# Side-chain swaps in a minibinder against an MmcQ/YjbR family protein

The target, an MmcQ/YjbR family DNA-binding protein from Actinomycetes: MTEGATPTWSADADAHAQKCLRRVRGICLPFPGAAEKVSHGSPTFYTRKVFAVFGGSLKGDHDAPVARNALLFLPDESEREALVQDDCFFVPAYLGPAGWLGLSFHRVGDVDRVDWDEVAELVEMSYRLTAPVTLIRELDGQAGSTRGR

The starting design, a 74-residue minibinder: SAAEEKLRAQLEEKGPIVQASILLIARRTQRLIASGRLSEEQQRELFAEFQAKARKNGIFLTEEEVEAVLRAGQ

Here is the predicted structure of the unmutated complex.
Amino acid sequence: MTEGATPTWSADADAHAQKCLRRVRGICLPFPGAAEKVSHGSPTFYTRKVFAVFGGSLKGDHDAPVARNALLFLPDESEREALVQDDCFFVPAYLGPAGWLGLSFHRVGDVDRVDWDEVAELVEMSYRLTAPVTLIRELDGQAGSTRGR
Amino acid sequence: SAAEEKLRAQLEEKGPIVQASILLIARRTQRLIASGRLSEEQQRELFAEFQAKARKNGIFLTEEEVEAVLRAGQ
Repeated sequence: MTEGATPTWSADADAHAQKCLRRVRGICLPFPGAAEKVSHGSPTFYTRKVFAVFGGSLKGDHDAPVARNALLFLPDESEREALVQDDCFFVPAYLGPAGWLGLSFHRVGDVDRVDWDEVAELVEMSYRLTAPVTLIRELDGQAGSTRGR
Repeated sequence: SAAEEKLRAQLEEKGPIVQASILLIARRTQRLIASGRLSEEQQRELFAEFQAKARKNGIFLTEEEVEAVLRAGQ
């Protein structure tokens, strides 16, 4: 057996996850009213409601590496079906039944190979679905020249 | 380009879920290639991965057509 396929959590995987968490924090915390807490062991980003979580699990596999280094977010209903066709996305335990998806960073293996613009777009979509209208208005005022509405 | 038009024509025969999924992956790959951070080998891996994903959904592009689509800044 050669290296290259590992179902377990290595020191390299942990270092990669910490780099990904720093990027997720950099995306989530600038949103109006955003704060961070730890919920069930996971860094969790919220306003009145949670809009992003870093790290999750799969049903029946609490320690799955694919879910451990991941962004959990709430997609628009119309986009959810398309997103799940991509192997990078998964249905997380607990939040999956509420419509949430995970985007795994584990399979990429290098923080610089992640499309962080895509991550930012997904976080904004989740934020807009969960945040109070007043914070969404504030976000729109900050943009000044919104590209995505 | 001719490759982009061929992709578009084949996507029109698919439902909206397949269309959206393939276009999302194409856009992600284009952004990563445009970043300048990937080696030639890493880019070839992404081309092969996109081609395989497209084929799984009934979309058939040659290696040259895949490269043309994914190197386009569109």

The site is a largely acidic surface of helices and loops. The binder's second helix lies along target Glu81, Ala82, Gln85 and Asp86 and reaches Asp115, Glu118 and Glu121. The following loop and third helix meet target Asp112, Arg113 and Gln85.

All structures and effects here are predicted by models, and none has been checked by experiment. Each design is made from the reference, the best design so far, and compared with it. Swapped residues always belong to the binder.

## 1. Position 38

The first swap puts tyrosine in place of Leu38, a loop residue resting against target Arg113. Predicted affinity falls sharply. No reliable binding arrangement emerges, perhaps because the larger ring fits poorly beside that arginine. The starting design remains the reference.

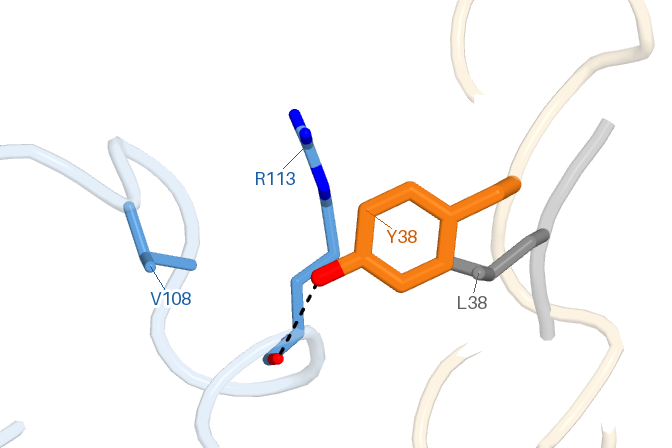
Tyrosine (orange) in place of Leu38 (gray), with target Val108 and Arg113 in blue. These views use one predicted model apiece and draw its polar contacts as dashes; only those that persist from model to model count as bonds in the text.

## 2. Positions 17, 25 and 45

This design has valine in place of both Ile17 and Ile25, and arginine in place of Glu45. Ile17 touches target Glu81, Ala82 and Gln85, Ile25 touches target Asp86, and Glu45 forms a salt bridge with target Arg113.

The result is a large predicted loss, and the binder's placement becomes uncertain. Shorter side chains may loosen the packing, and Arg45 may repel target Arg113, but the effects cannot be separated.

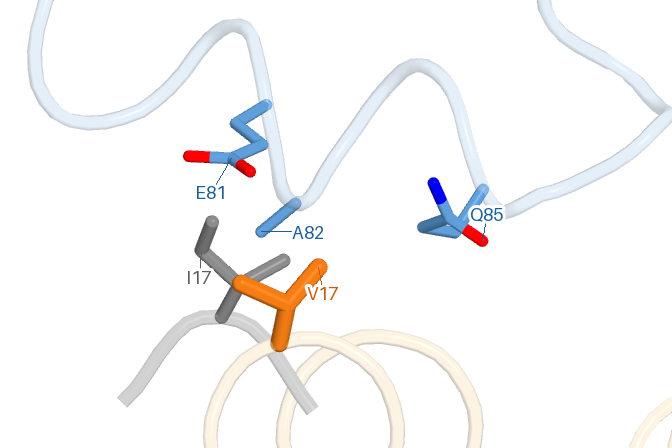
Valine in place of Ile17, with target Glu81, Ala82 and Gln85.

## 3. Positions 21, 37 and 53

The swaps are alanine in place of Ser21, lysine in place of Arg37 and histidine in place of Lys53. Ser21 sits against target Ala82 and Gln85, Arg37 touches target Asp112, and Lys53 hydrogen-bonds to the backbone of target Gln85.

Predicted binding is improved, and this design becomes the reference. Ala21 keeps the serine's neighbors, while His53 only grazes target Gln85. Lys37 forms a salt bridge with target Asp112, though it also nears the like charge of target Arg23. That bridge may help, as may alanine's preference for helices, but no single swap can take the credit.

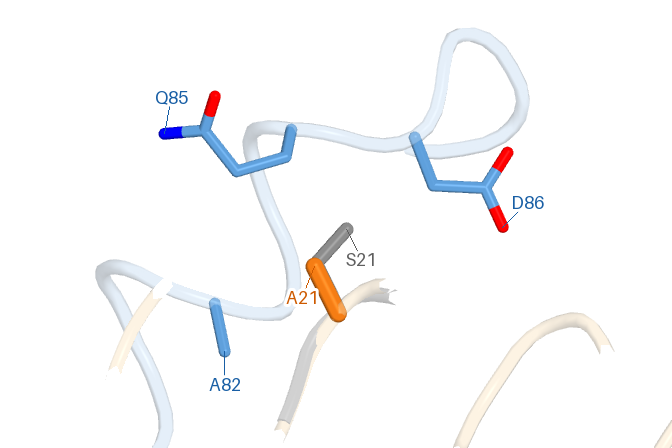
Alanine in place of Ser21, with target Ala82, Gln85 and Asp86.

## 4. Positions 28, 31 and 37

Methionine goes in place of Arg28, tryptophan in place of Arg31 and arginine in place of Lys37. All three old residues form salt bridges: Arg28 with target Asp86 and Glu118, Arg31 with target Asp115 and Glu121, and Lys37 with target Asp112.

The design is predicted to bind far more weakly and has no well-defined position on the target. A likely reason is that neither methionine nor tryptophan can balance the charge of the acidic patch.

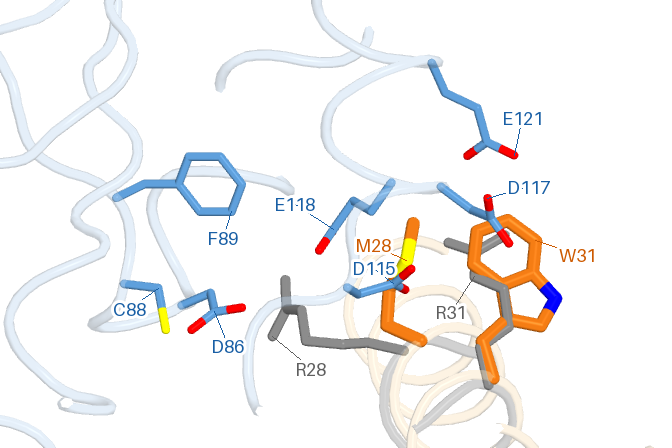
Methionine in place of Arg28 and tryptophan in place of Arg31, overlaid on the reference pose, with target residues including Asp86, Asp115, Glu118 and Glu121.

## 5. Positions 17, 27 and 31

Here leucine stands in place of Ile17, tyrosine in place of Arg27 and glutamine in place of Arg31. Ile17 contacts target Glu81, Ala82 and Gln85. Both arginines pair with target Glu121, and Arg31 also with target Asp115.

Predicted binding is greatly reduced, leaving no dependable model of the complex. Removing both positive partners of target Glu121 is a plausible cause, though the altered branching at position 17 may contribute.

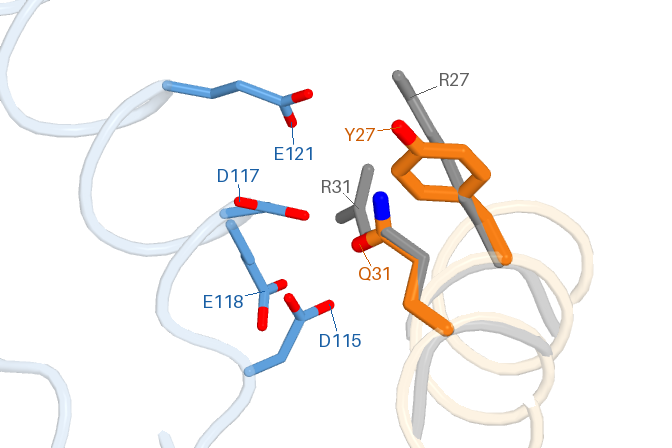
Glutamine in place of Arg31 and tyrosine in place of Arg27, overlaid on the reference pose, with target Asp115, Asp117, Glu118 and Glu121.

## 6. Position 53

Lysine returns in place of His53, a third-helix residue that only brushes target Gln85. Predicted affinity rises. Lys53 now forms a salt bridge with target Asp86, which probably suits a long, charged side chain better than a short, mostly neutral histidine. This design, still carrying Ala21 and Lys37, becomes the reference.

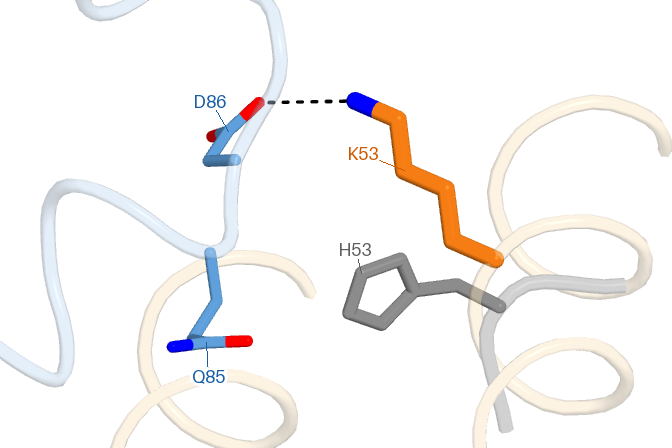
Lysine in place of His53, with target Gln85 and Asp86.

## 7. Positions 31, 42 and 49

This design carries glutamate in place of Arg31, methionine in place of Gln42 and leucine in place of Glu49. Arg31 bridges to target Asp115 and Glu121. Gln42 lightly touches target Asp110 and Arg113, and Glu49 just reaches the latter.

Together the swaps are predicted to be strongly deleterious, and the new contacts cannot be trusted. Glu31 is probably repelled by the target's carboxylates, although the other swaps may share the blame.

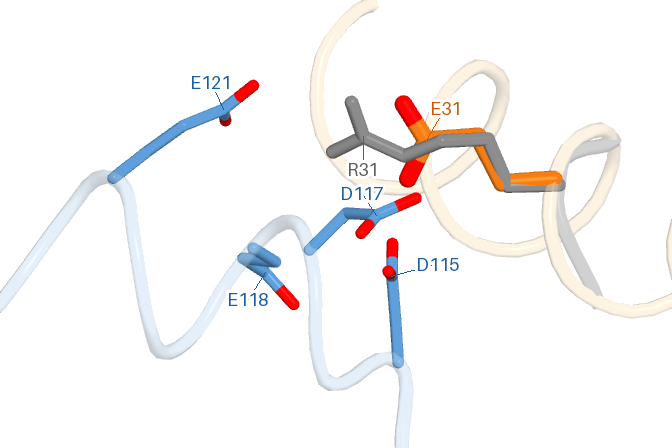
Glutamate in place of Arg31, overlaid on the reference pose, with target Asp115, Asp117, Glu118 and Glu121.

## 8. Positions 28, 31 and 53

The swaps are histidine in place of Arg28, glutamine in place of Arg31 and tyrosine in place of Lys53. Between them, the old residues pair with target Asp86, Asp115, Glu118 and Glu121.

A large predicted loss follows, with no settled binding geometry. The replacements can all form hydrogen bonds, but that seems a poor substitute for positive charge on this surface.

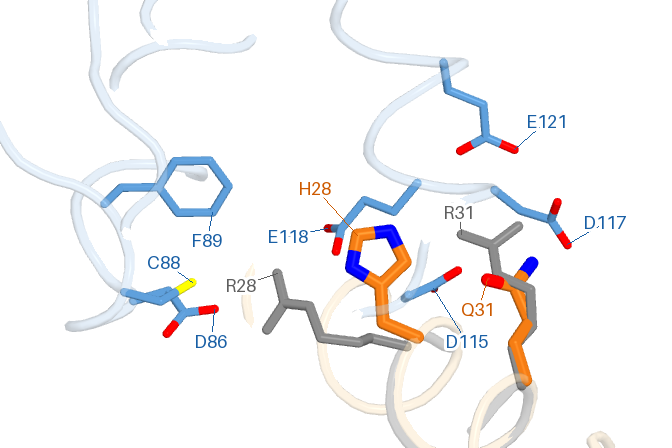
Histidine in place of Arg28 and glutamine in place of Arg31, overlaid on the reference pose, with target residues including Asp86, Asp115, Glu118 and Glu121.

## 9. Position 24

Arginine goes in place of Leu24, a second-helix residue in faint contact with target Leu83. The design is predicted to bind more tightly.

Arg24 forms salt bridges with target Glu79 and Glu118 and lies against Leu83, while binder Ile17 gains contact with target Ala82. Arginine's length apparently lets it pack with its stem and reach carboxylates with its charged tip. The swap is carried into the reference.

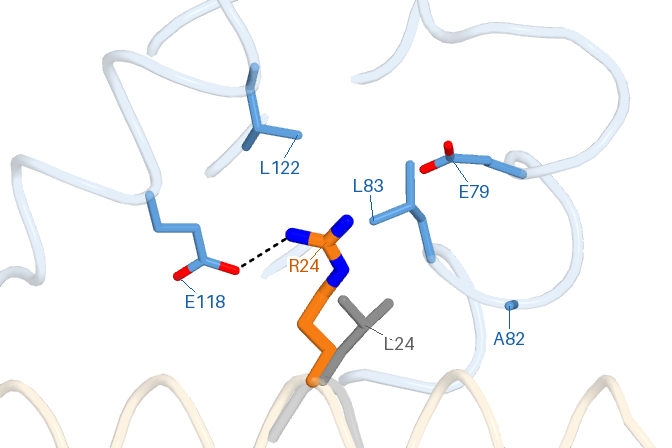
Arginine in place of Leu24, with target Glu79, Ala82, Leu83, Glu118 and Leu122.

## 10. Phenylalanine at position 32

Phenylalanine stands in place of Leu32, which packs from the second helix against target Arg113, Val114 and Asp115. Predicted affinity falls steeply.

Phe32 touches the same residues, but binder Arg24 loses its bridge to target Glu79, and binder Arg31 no longer packs against target Asp115 and Asp117. The bulkier ring may nudge the helix out of position.

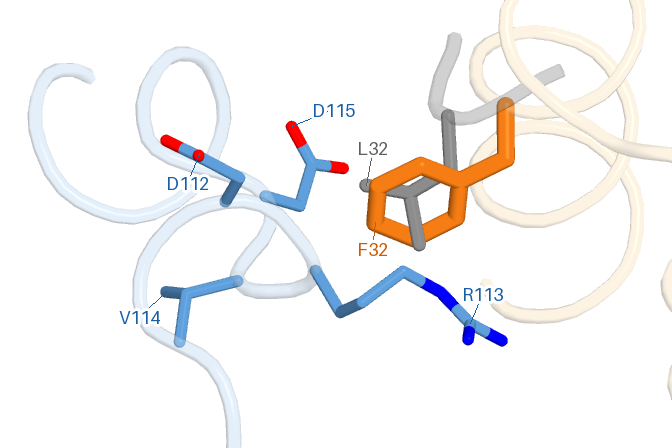
Phenylalanine in place of Leu32, with target Asp112, Arg113, Val114 and Asp115.

## 11. Glutamine at position 32

This swap puts glutamine in place of Leu32, against the same target stretch from Arg113 to Asp115. It is predicted to be highly deleterious.

Gln32 hydrogen-bonds to the backbone of target Arg113. That arginine gains contact with binder Leu38 but loses its bridge to binder Glu45. The hydrogen bond seems not to repay the lost bridge and leucine's packing.

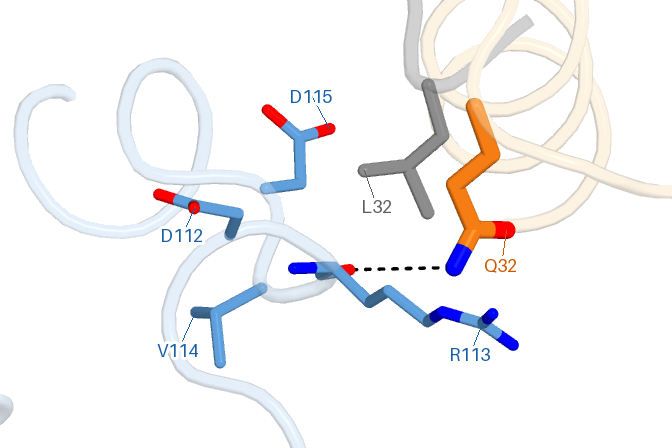
Glutamine in place of Leu32, with target Asp112, Arg113, Val114 and Asp115.

## 12. Positions 21, 31 and 45

The design has valine in place of Ala21, lysine in place of Arg31 and phenylalanine in place of Glu45. Ala21 touches target Gln85, Arg31 pairs with target Asp115 and Glu121, and Glu45 with target Arg113.

Predicted binding is much reduced, and no convincing complex appears. Valine may crowd the interface, lysine may not span both carboxylates, and phenylalanine cannot form a salt bridge. Any of these could be responsible.

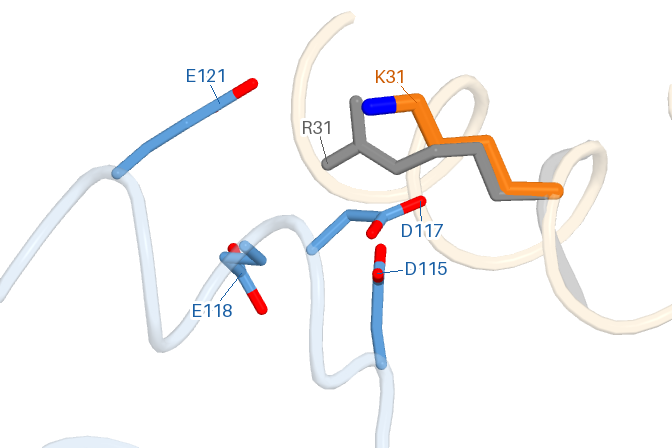
Lysine in place of Arg31, with target Asp115, Asp117, Glu118 and Glu121.

## 13. Glutamate at position 32

Glutamate goes in place of Leu32, the nonpolar contact with target Arg113, Val114 and Asp115. The predicted loss is large.

Glu32 pairs with target Arg113, but binder Glu45 loses its own bridge there, and binder Ile17 stops packing against target Gln85. Binder Lys37 no longer sits close to target Arg23. The design appears to trade one salt bridge for another while giving up packing.

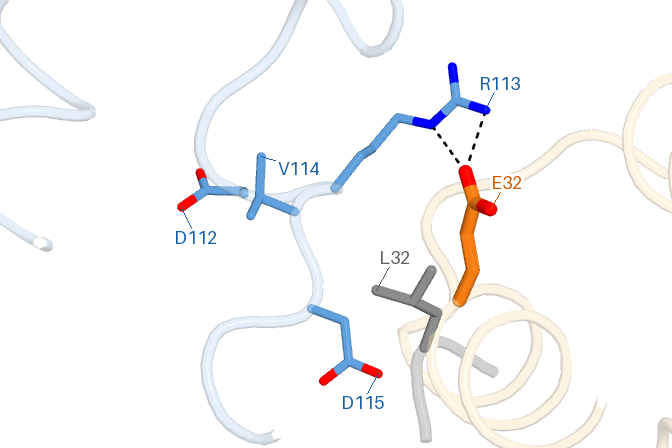
Glutamate in place of Leu32, with target Asp112, Arg113, Val114 and Asp115.

## 14. Position 49

Methionine stands in place of Glu49, a third-helix residue with no persistent target contact in the reference. The design is predicted to bind much more weakly. Met49 finds no lasting partner either, and binder Lys53 gains a hydrogen bond to the backbone of target Gln85. These contacts do not explain the loss.

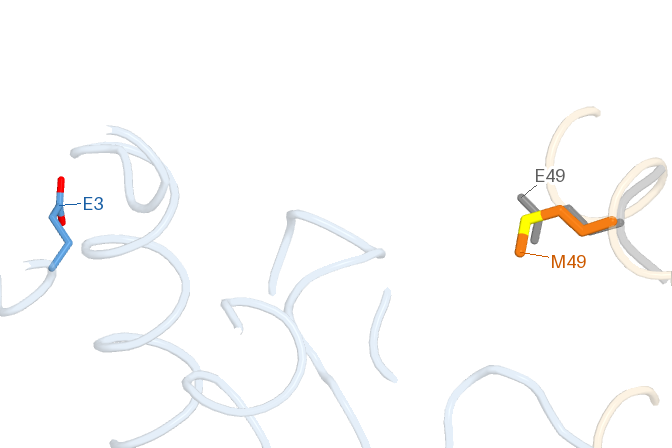
Methionine in place of Glu49, with target Glu3.

## 15. Position 31

Alanine goes in place of Arg31, which bridges to target Asp115 and Glu121 and touches Asp117. Predicted affinity falls a long way.

Ala31 scarcely reaches target Asp115, and binder Leu32 loses contact with target Val114, although binder Lys53 gains a hydrogen bond to the backbone of target Gln85. This swap isolates Arg31 and suggests that its charge and reach matter in their own right.

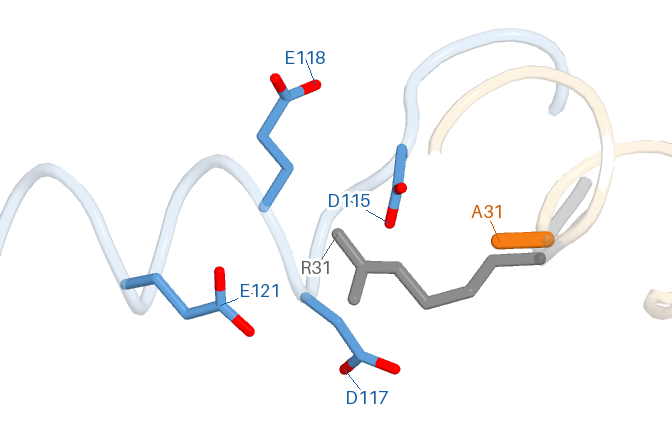
Alanine in place of Arg31, with target Asp115, Asp117, Glu118 and Glu121.

## 16. Tyrosine at position 32

The swap is tyrosine in place of Leu32, again facing target Arg113, Val114 and Asp115. Predicted binding is severely reduced, and the binder cannot be placed with confidence. Taken with the phenylalanine, glutamine and glutamate results, this suggests a spot suited to a nonpolar side chain of moderate size.

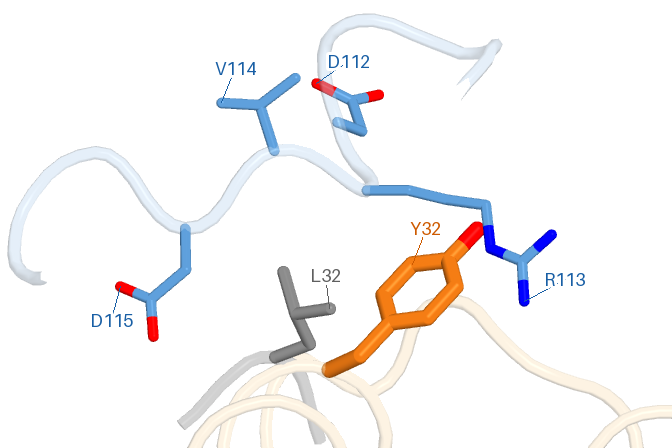
Tyrosine in place of Leu32, with target Asp112, Arg113, Val114 and Asp115.

## The final design and what the target favors

Design 9 is the best overall, with a large predicted gain over the start. It carries alanine in place of Ser21, arginine in place of Leu24 and lysine in place of Arg37.

Its sequence: SAAEEKLRAQLEEKGPIVQAAILRIARRTQRLIASGKLSEEQQRELFAEFQAKARKNGIFLTEEEVEAVLRAGQ

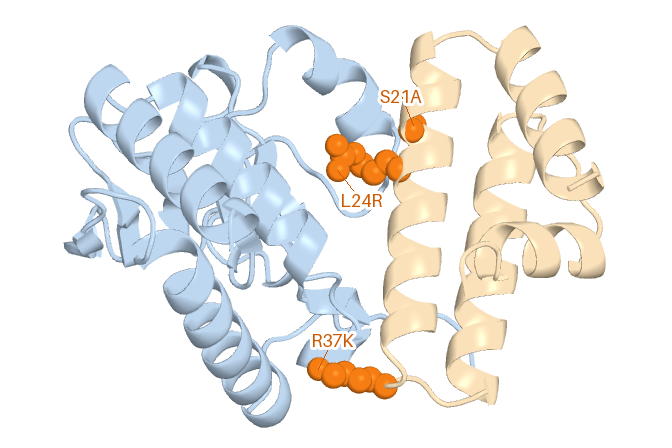
The final complex, with the target pale blue, the binder pale orange and the side chains that differ from the start as orange spheres.

The predictions favor a helix that presents long, positive side chains to the target's acids. Binder Arg24 meets target Glu79 and Glu118, Arg28 meets target Asp86 and Glu118, and Arg31 meets target Asp115 and Glu121. From the third helix, Lys53 adds a bridge to target Asp86. Single swaps support the choices at positions 24, 31 and 53. The evidence for Arg28, for Lys37 beside target Asp112 and for Glu45 opposite target Arg113 comes only from contacts and combined swaps.

Around these charges, the predictions favor aliphatic packing, most clearly from leucine at binder position 32 and less certainly from Ile17, Ala21 and Ile25. They argue against removing or reversing the second helix's positive charges, against aromatic or polar replacements for Leu32, and against tyrosine at position 38. Methionine at position 49 is also disfavored, so a residue without a steady target contact is not necessarily free to change.